Client: The target is a DUF4326 domain-containing protein from Pseudonocardiaceae. Its site is a mostly helical surface that includes the end of the chain, and the binder is a 70-residue minibinder.

Target sequence: MIGWSQDELARLELLSAGEPVSVSMRAGVHPRLISWAKSNGLFVRIDRGTKWGNPFVLGRDGDRDTVIERYQHRLACEDSLLAALGELAGKALGCWCAPRRCHGDVLAGILHAGL

Starting binder: MSEEELEEFIEAYKLAKKEFRAALERLIENSSSEEDREEIRKIYLLIRAKAAAIFLIIVEEERKKLRENQ

How do they fit together?

Consultant: All structures and binding effects here come from computed models of the complex, with nothing measured. The binder's second helix lies across the site, while Tyr13 and Lys17 on its first helix hydrogen-bond to the backbone of target Ala113. Each round mutates the baseline, meaning the best binder so far, and is compared with it.

Client: What does L46M do, in the second helix?

Consultant: The predicted effect is negative. Binder Leu46 rests against target Asp79, Leu82 and Ala83, whereas methionine keeps only Ala83, perhaps because its flexible chain covers the patch less well. Binder Arg48 also loses its hydrogen bond to the backbone of target Gly114.

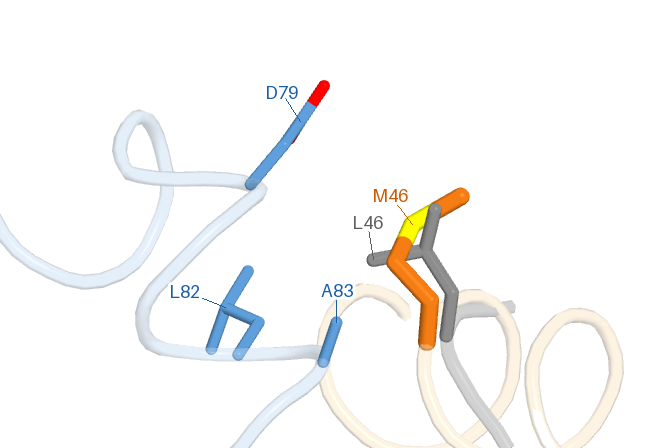
L46M beside target Asp79, Leu82 and Ala83, with the old side chain gray, the new one orange and target residues blue. These views use one predicted model apiece and draw its polar contacts as dashes; only those that persist from model to model count as bonds in the text.

Client: And A52I/I57H, further along that helix?

Consultant: A large predicted loss. In the baseline, binder Ala52 nestles against target Ile110 and Ala113, and binder Ile57 against target Gln72 and His73. The variant has no reliable placement. Crowding by isoleucine is plausible, but the more polar histidine could also contribute.

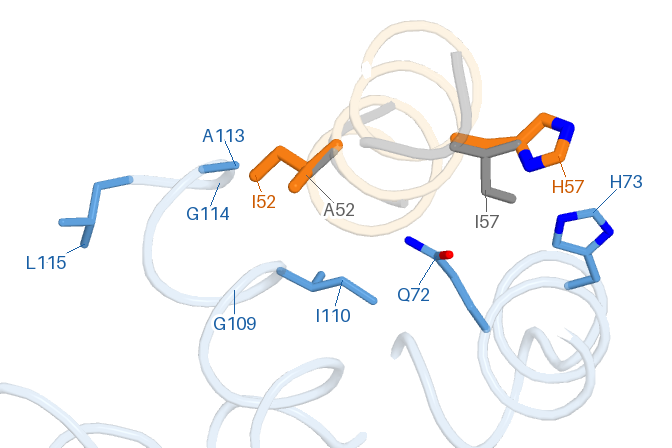
A52I/I57H overlaid on the earlier pose, near target Gln72, His73, Ile110 and Ala113.

Client: How does Y13F/I57M fare?

Consultant: It gives a predicted loss. Phenylalanine lacks the hydroxyl that bonds binder Tyr13 to the backbone of target Ala113, and only grazes that residue. Binder Met57 still meets target Gln72 and His73. The missing bond is a likely cause, though neither mutation is seen alone.

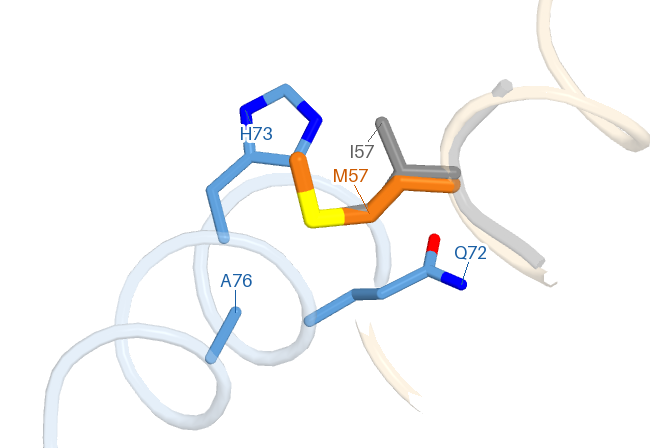
I57M with target Gln72, His73 and Ala76.

Client: What about A52L/E60R?

Consultant: The predicted effect is strongly negative. Leucine adds bulk facing target Ile110 and Ala113, while arginine reverses the charge of binder Glu60, which hydrogen-bonds to target Gln72. No dependable complex emerges, and this round cannot separate the two.

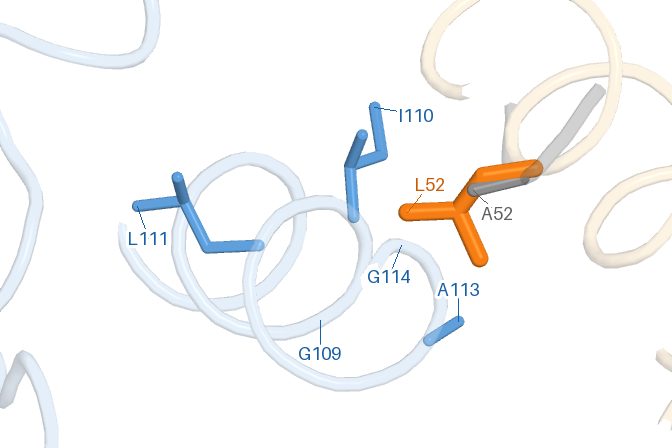
A52L superimposed on the earlier pose, by target Gly109, Ile110 and Ala113.

Client: And E60D alone?

Consultant: The predicted effect is neutral, so the baseline stays. Aspartate is shorter but retains both the negative charge and the hydrogen bond to target Gln72, which may be why little changes.

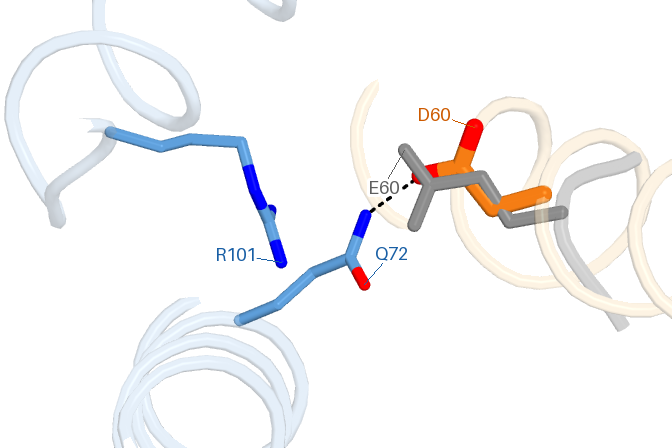
E60D with target Gln72 and Arg101.

Client: What happens with L46F?

Consultant: A predicted gain, and Phe46 enters the baseline. It touches the same target residues as leucine: Asp79, Leu82 and Ala83. The partners alone therefore don't explain the gain, but a broad, rigid ring may cover them more fully than leucine or methionine.

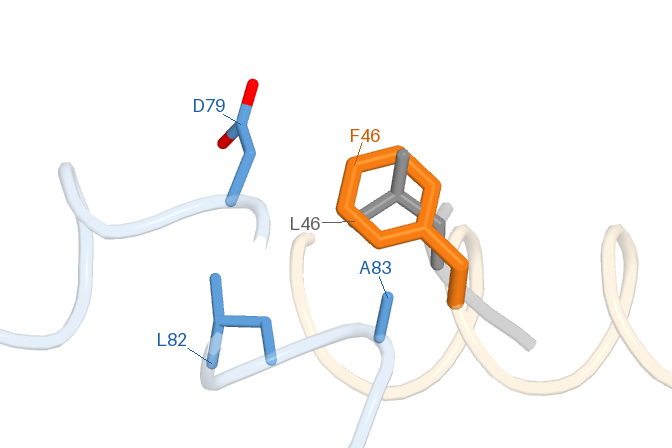
L46F against target Asp79, Leu82 and Ala83.

Client: From there, what does F46M/A53G do?

Consultant: It brings a large predicted loss, with no trustworthy pose. The binder gives up its ring and also the Ala53 methyl that sits against target Ala76 and Ile110. Methionine was already unfavorable at 46, and glycine can loosen a helix, so both may contribute.

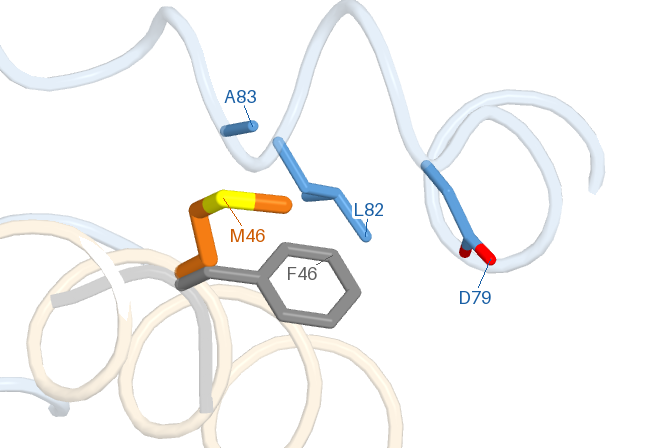
F46M laid over the earlier pose, beside target Asp79, Leu82 and Ala83.

Client: What about A52L by itself?

Consultant: Its predicted effect is strongly negative, and the binder can no longer be placed with confidence. This mutation is thus sufficient without E60R. Binder Ala52 probably sits so close to target Ile110 and Ala113 that a larger side chain forces the helices apart.

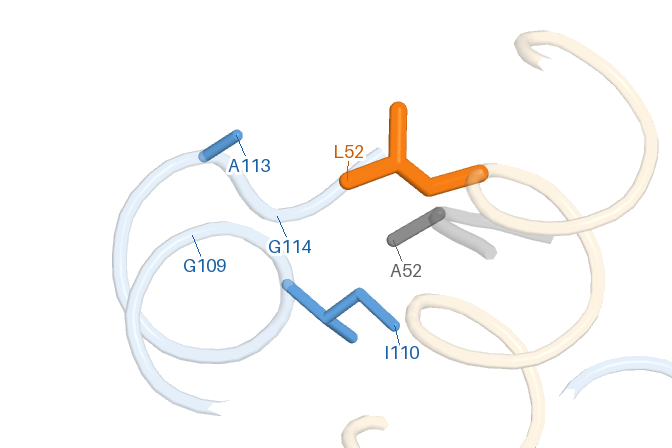
A52L with target Gly109, Ile110, Ala113 and Gly114.

Client: And F46K/A52I?

Consultant: Another large predicted loss, without a credible arrangement of the two chains. Lysine could in principle pair with target Asp79, but it replaces a ring covering a partly nonpolar patch. Isoleucine meanwhile enlarges the apparently cramped position 52. Either could be responsible.

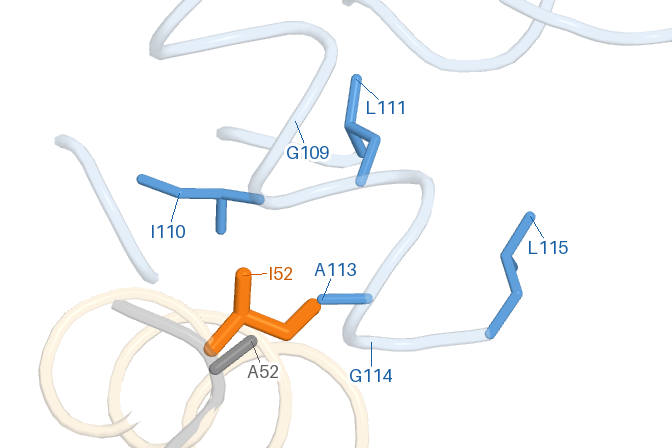
A52I set onto the earlier pose, near target Ile110, Ala113 and Gly114.

Client: How does L56S turn out?

Consultant: The predicted effect is negative. Binder Leu56, on the second helix, covers target Gly109, Ile110 and Ala113. Serine trades that for a hydrogen bond to target Gln72. Binder Lys64 gains a salt bridge to target Glu69, while binder Ala52 loses touch with target Ala113. The new polar contacts apparently cannot repay the lost packing.

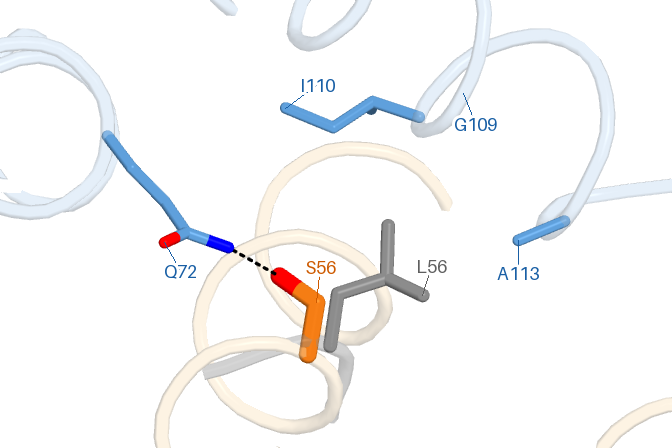
L56S among target Gln72, Gly109, Ile110 and Ala113.

Client: What does the round with F46I show?

Consultant: A large predicted loss. The ring over target Asp79, Leu82 and Ala83 is gone, and no reliable pose shows what replaces it. Isoleucine is hydrophobic too, but branches next to the backbone, so shape seems to matter here.

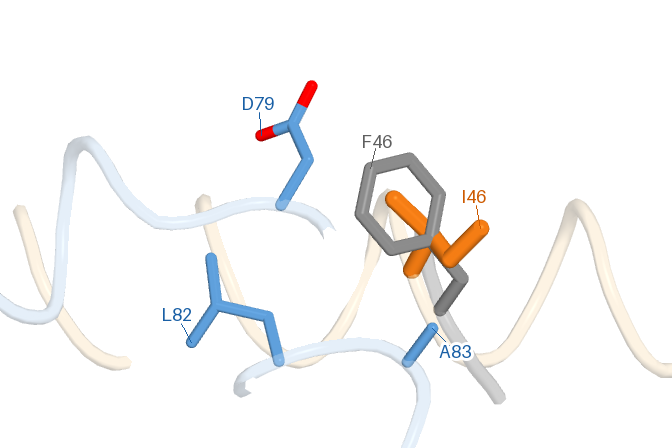
F46I beside target Asp79, Leu82 and Ala83.

Client: And R48M, also on the second helix?

Consultant: The predicted effect is positive, and Met48 joins the baseline. Binder Arg48 hydrogen-bonds to the backbone of target Ala113 and Gly114. Methionine gives up those bonds but still lies against Gly114, and binder Leu45 gains contact with target Leu115. A nonpolar neighbor may help the target's tail settle against the helix.

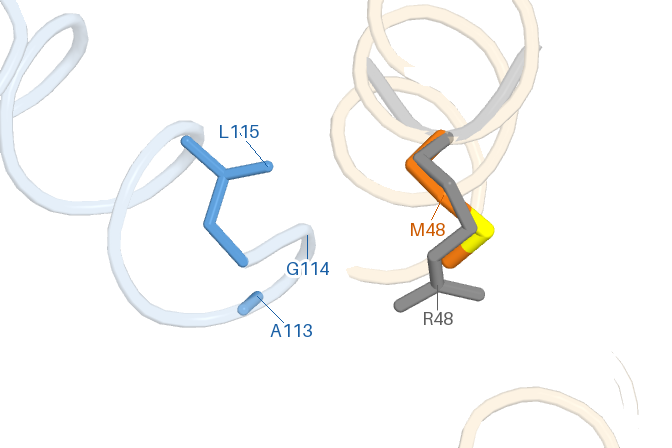
R48M with target Ala113, Gly114 and Leu115.

Client: What comes of L56W?

Consultant: A large predicted loss, leaving the binder's placement uncertain. Tryptophan is probably too bulky for the space leucine fills against target Gly109, Ile110 and Ala113. Together with serine, it suggests a preference for a medium-sized hydrophobic side chain.

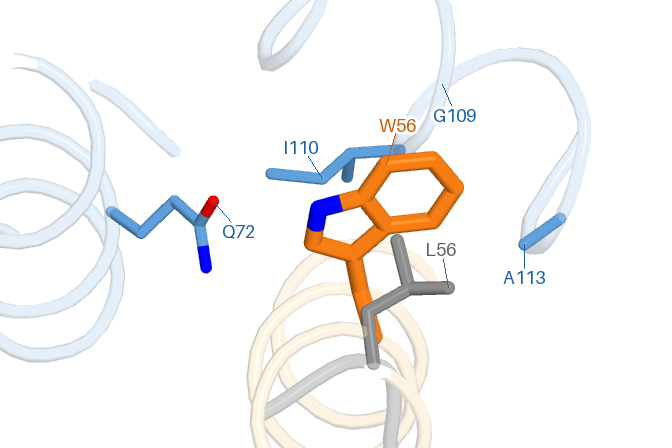
L56W near target Gln72, Gly109, Ile110 and Ala113.

Client: What about L24R, on the first helix?

Consultant: Essentially no predicted change, and it isn't kept. Neither side chain makes lasting contact with the target. Binder Lys17 stops resting on target Leu115, at no evident cost.

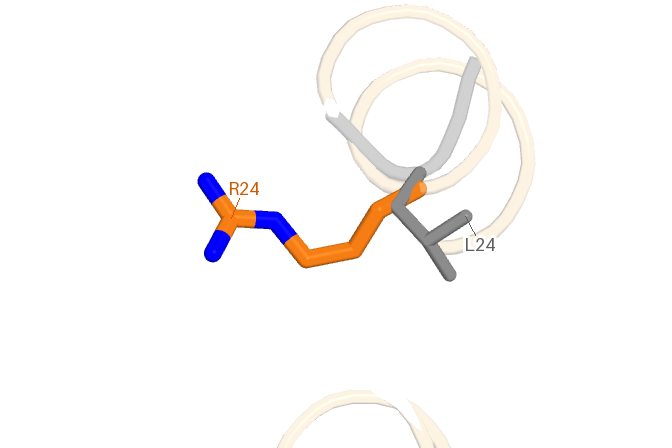
L24R, with no target residue near enough to draw.

Client: And E19A?

Consultant: The predicted effect is again neutral, so binder Glu19 stays. This first-helix position has no consistent target partner with or without its charge. The same packing between binder Lys17 and target Leu115 disappears.

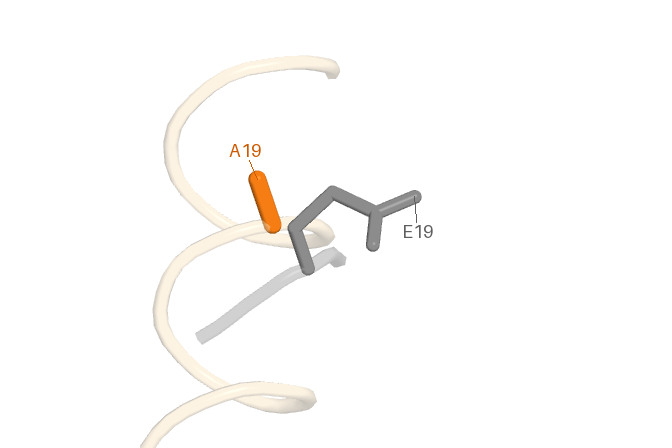
E19A, with no target residue in drawing range.

Client: How does L27A/A49L do?

Consultant: It yields a predicted gain, and both mutations carry forward. On the second helix, binder Ala49 touches only target Leu82, whereas leucine reaches target Leu85, Ile110, Leu111 and Leu115, apparently filling a hydrophobic hollow. Position 27, on the first helix, has no stable target contact either way. That points toward Leu49, although no variant isolates it.

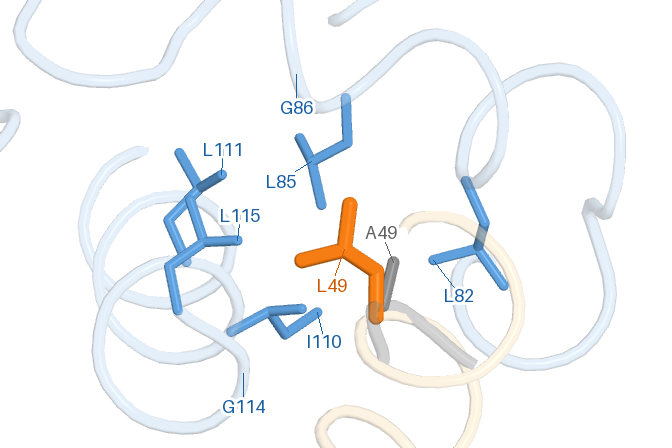
A49L amid target Leu82, Leu85, Ile110, Leu111 and Leu115.

Client: What does E60K change?

Consultant: There is no clear predicted gain or loss, and the baseline holds. By now binder Glu60 only brushes target Gln72, and lysine merely skims target Glu69 and Gln72. The baseline's salt bridge between binder Lys64 and target Glu69 is lost, suggesting that this polar edge is forgiving.

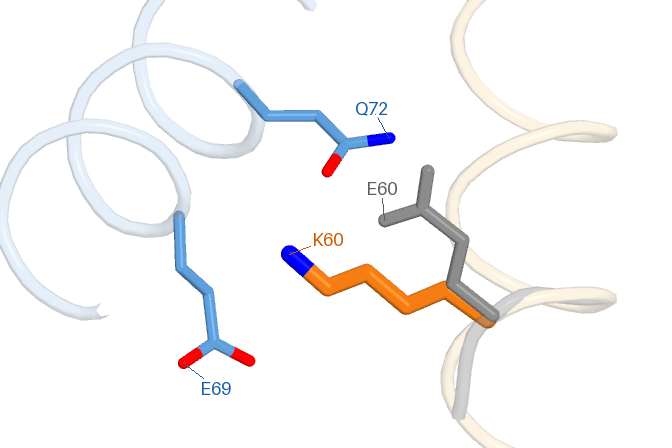
E60K with target Glu69 and Gln72.

Client: And E7K/L24R?

Consultant: The predicted effect is neutral, and neither is adopted. Both first-helix positions remain without steady target partners. Binder Arg21 gains a hydrogen bond to the backbone of target Leu115, while binder Leu45 and Leu49 lose that residue and binder Ala52 loses target Ile110. These shifts may offset one another.

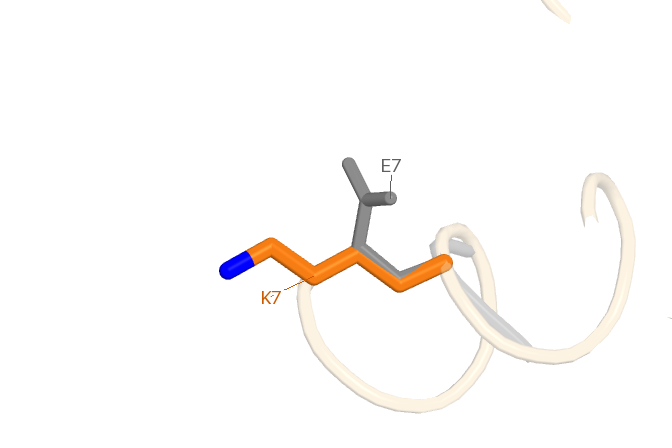
E7K, with no target residue close enough to show.

Client: What about A53L?

Consultant: A predicted loss. Binder Ala53 touches target Ala76 and Ile110, and leucine adds target Gln72, Leu75 and Leu82. Binder Lys17 also picks up target Gly114, and binder Arg21 bonds to the backbone of target Leu115. However, binder Lys50 loses its hydrogen bond to the backbone of target Ala76, and binder Ala52 parts from target Ile110. The extra bulk may disturb the helix's close seating despite touching more residues.

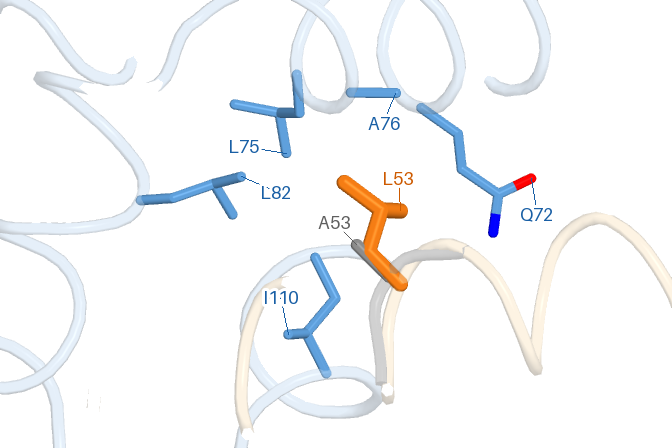
A53L among target Gln72, Leu75, Ala76, Leu82 and Ile110.

Client: Which design is best overall?

Consultant: The one carrying L27A/L46F/R48M/A49L. It shows a large predicted gain over the start, and its interface is modelled with confidence.

Final binder: MSEEELEEFIEAYKLAKKEFRAALERAIENSSSEEDREEIRKIYLFIMLKAAAIFLIIVEEERKKLRENQ

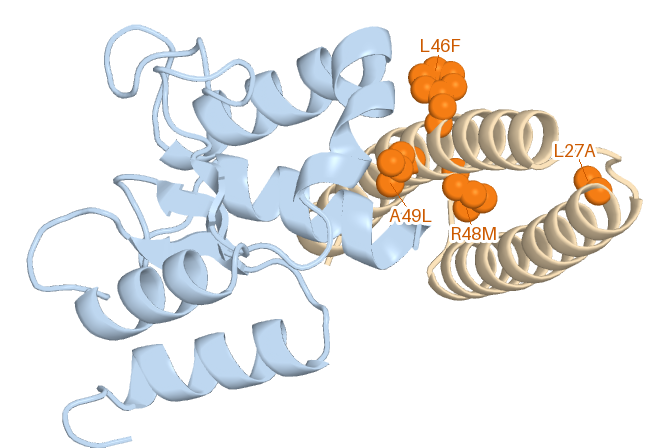
The whole final complex, with the target pale blue, the binder pale orange and side chains that differ from the start as orange spheres.

Client: So what does this target want from a binder?

Consultant: The predictions favor a closely seated helix with hydrophobic side chains sized to each spot. Binder position 46 does best with phenylalanine over target Asp79, Leu82 and Ala83. Leucine at 49, seen only alongside L27A, reaches the hollow around target Leu85 and Leu111. Methionine is preferred to arginine at 48, with binder Leu45 meeting target Leu115. Positions 52 and 53 favor alanine against target Ile110, and 56 favors leucine, while binder Ile57 lies on target Gln72 and His73.

Polar contacts surround that core. Binder Tyr13 and Lys17 bond to the backbone near the target's end, and binder Lys50 pairs with target Asp79 and bonds to the backbone of target Ala76. Binder positions 7, 19, 24 and 60 tolerate the mutations tried.

The predictions argue against added bulk at 52 or 53, a small polar or very large residue at 56, and methionine or isoleucine at 46. They favor filling the available space while keeping small side chains where the helices come closest.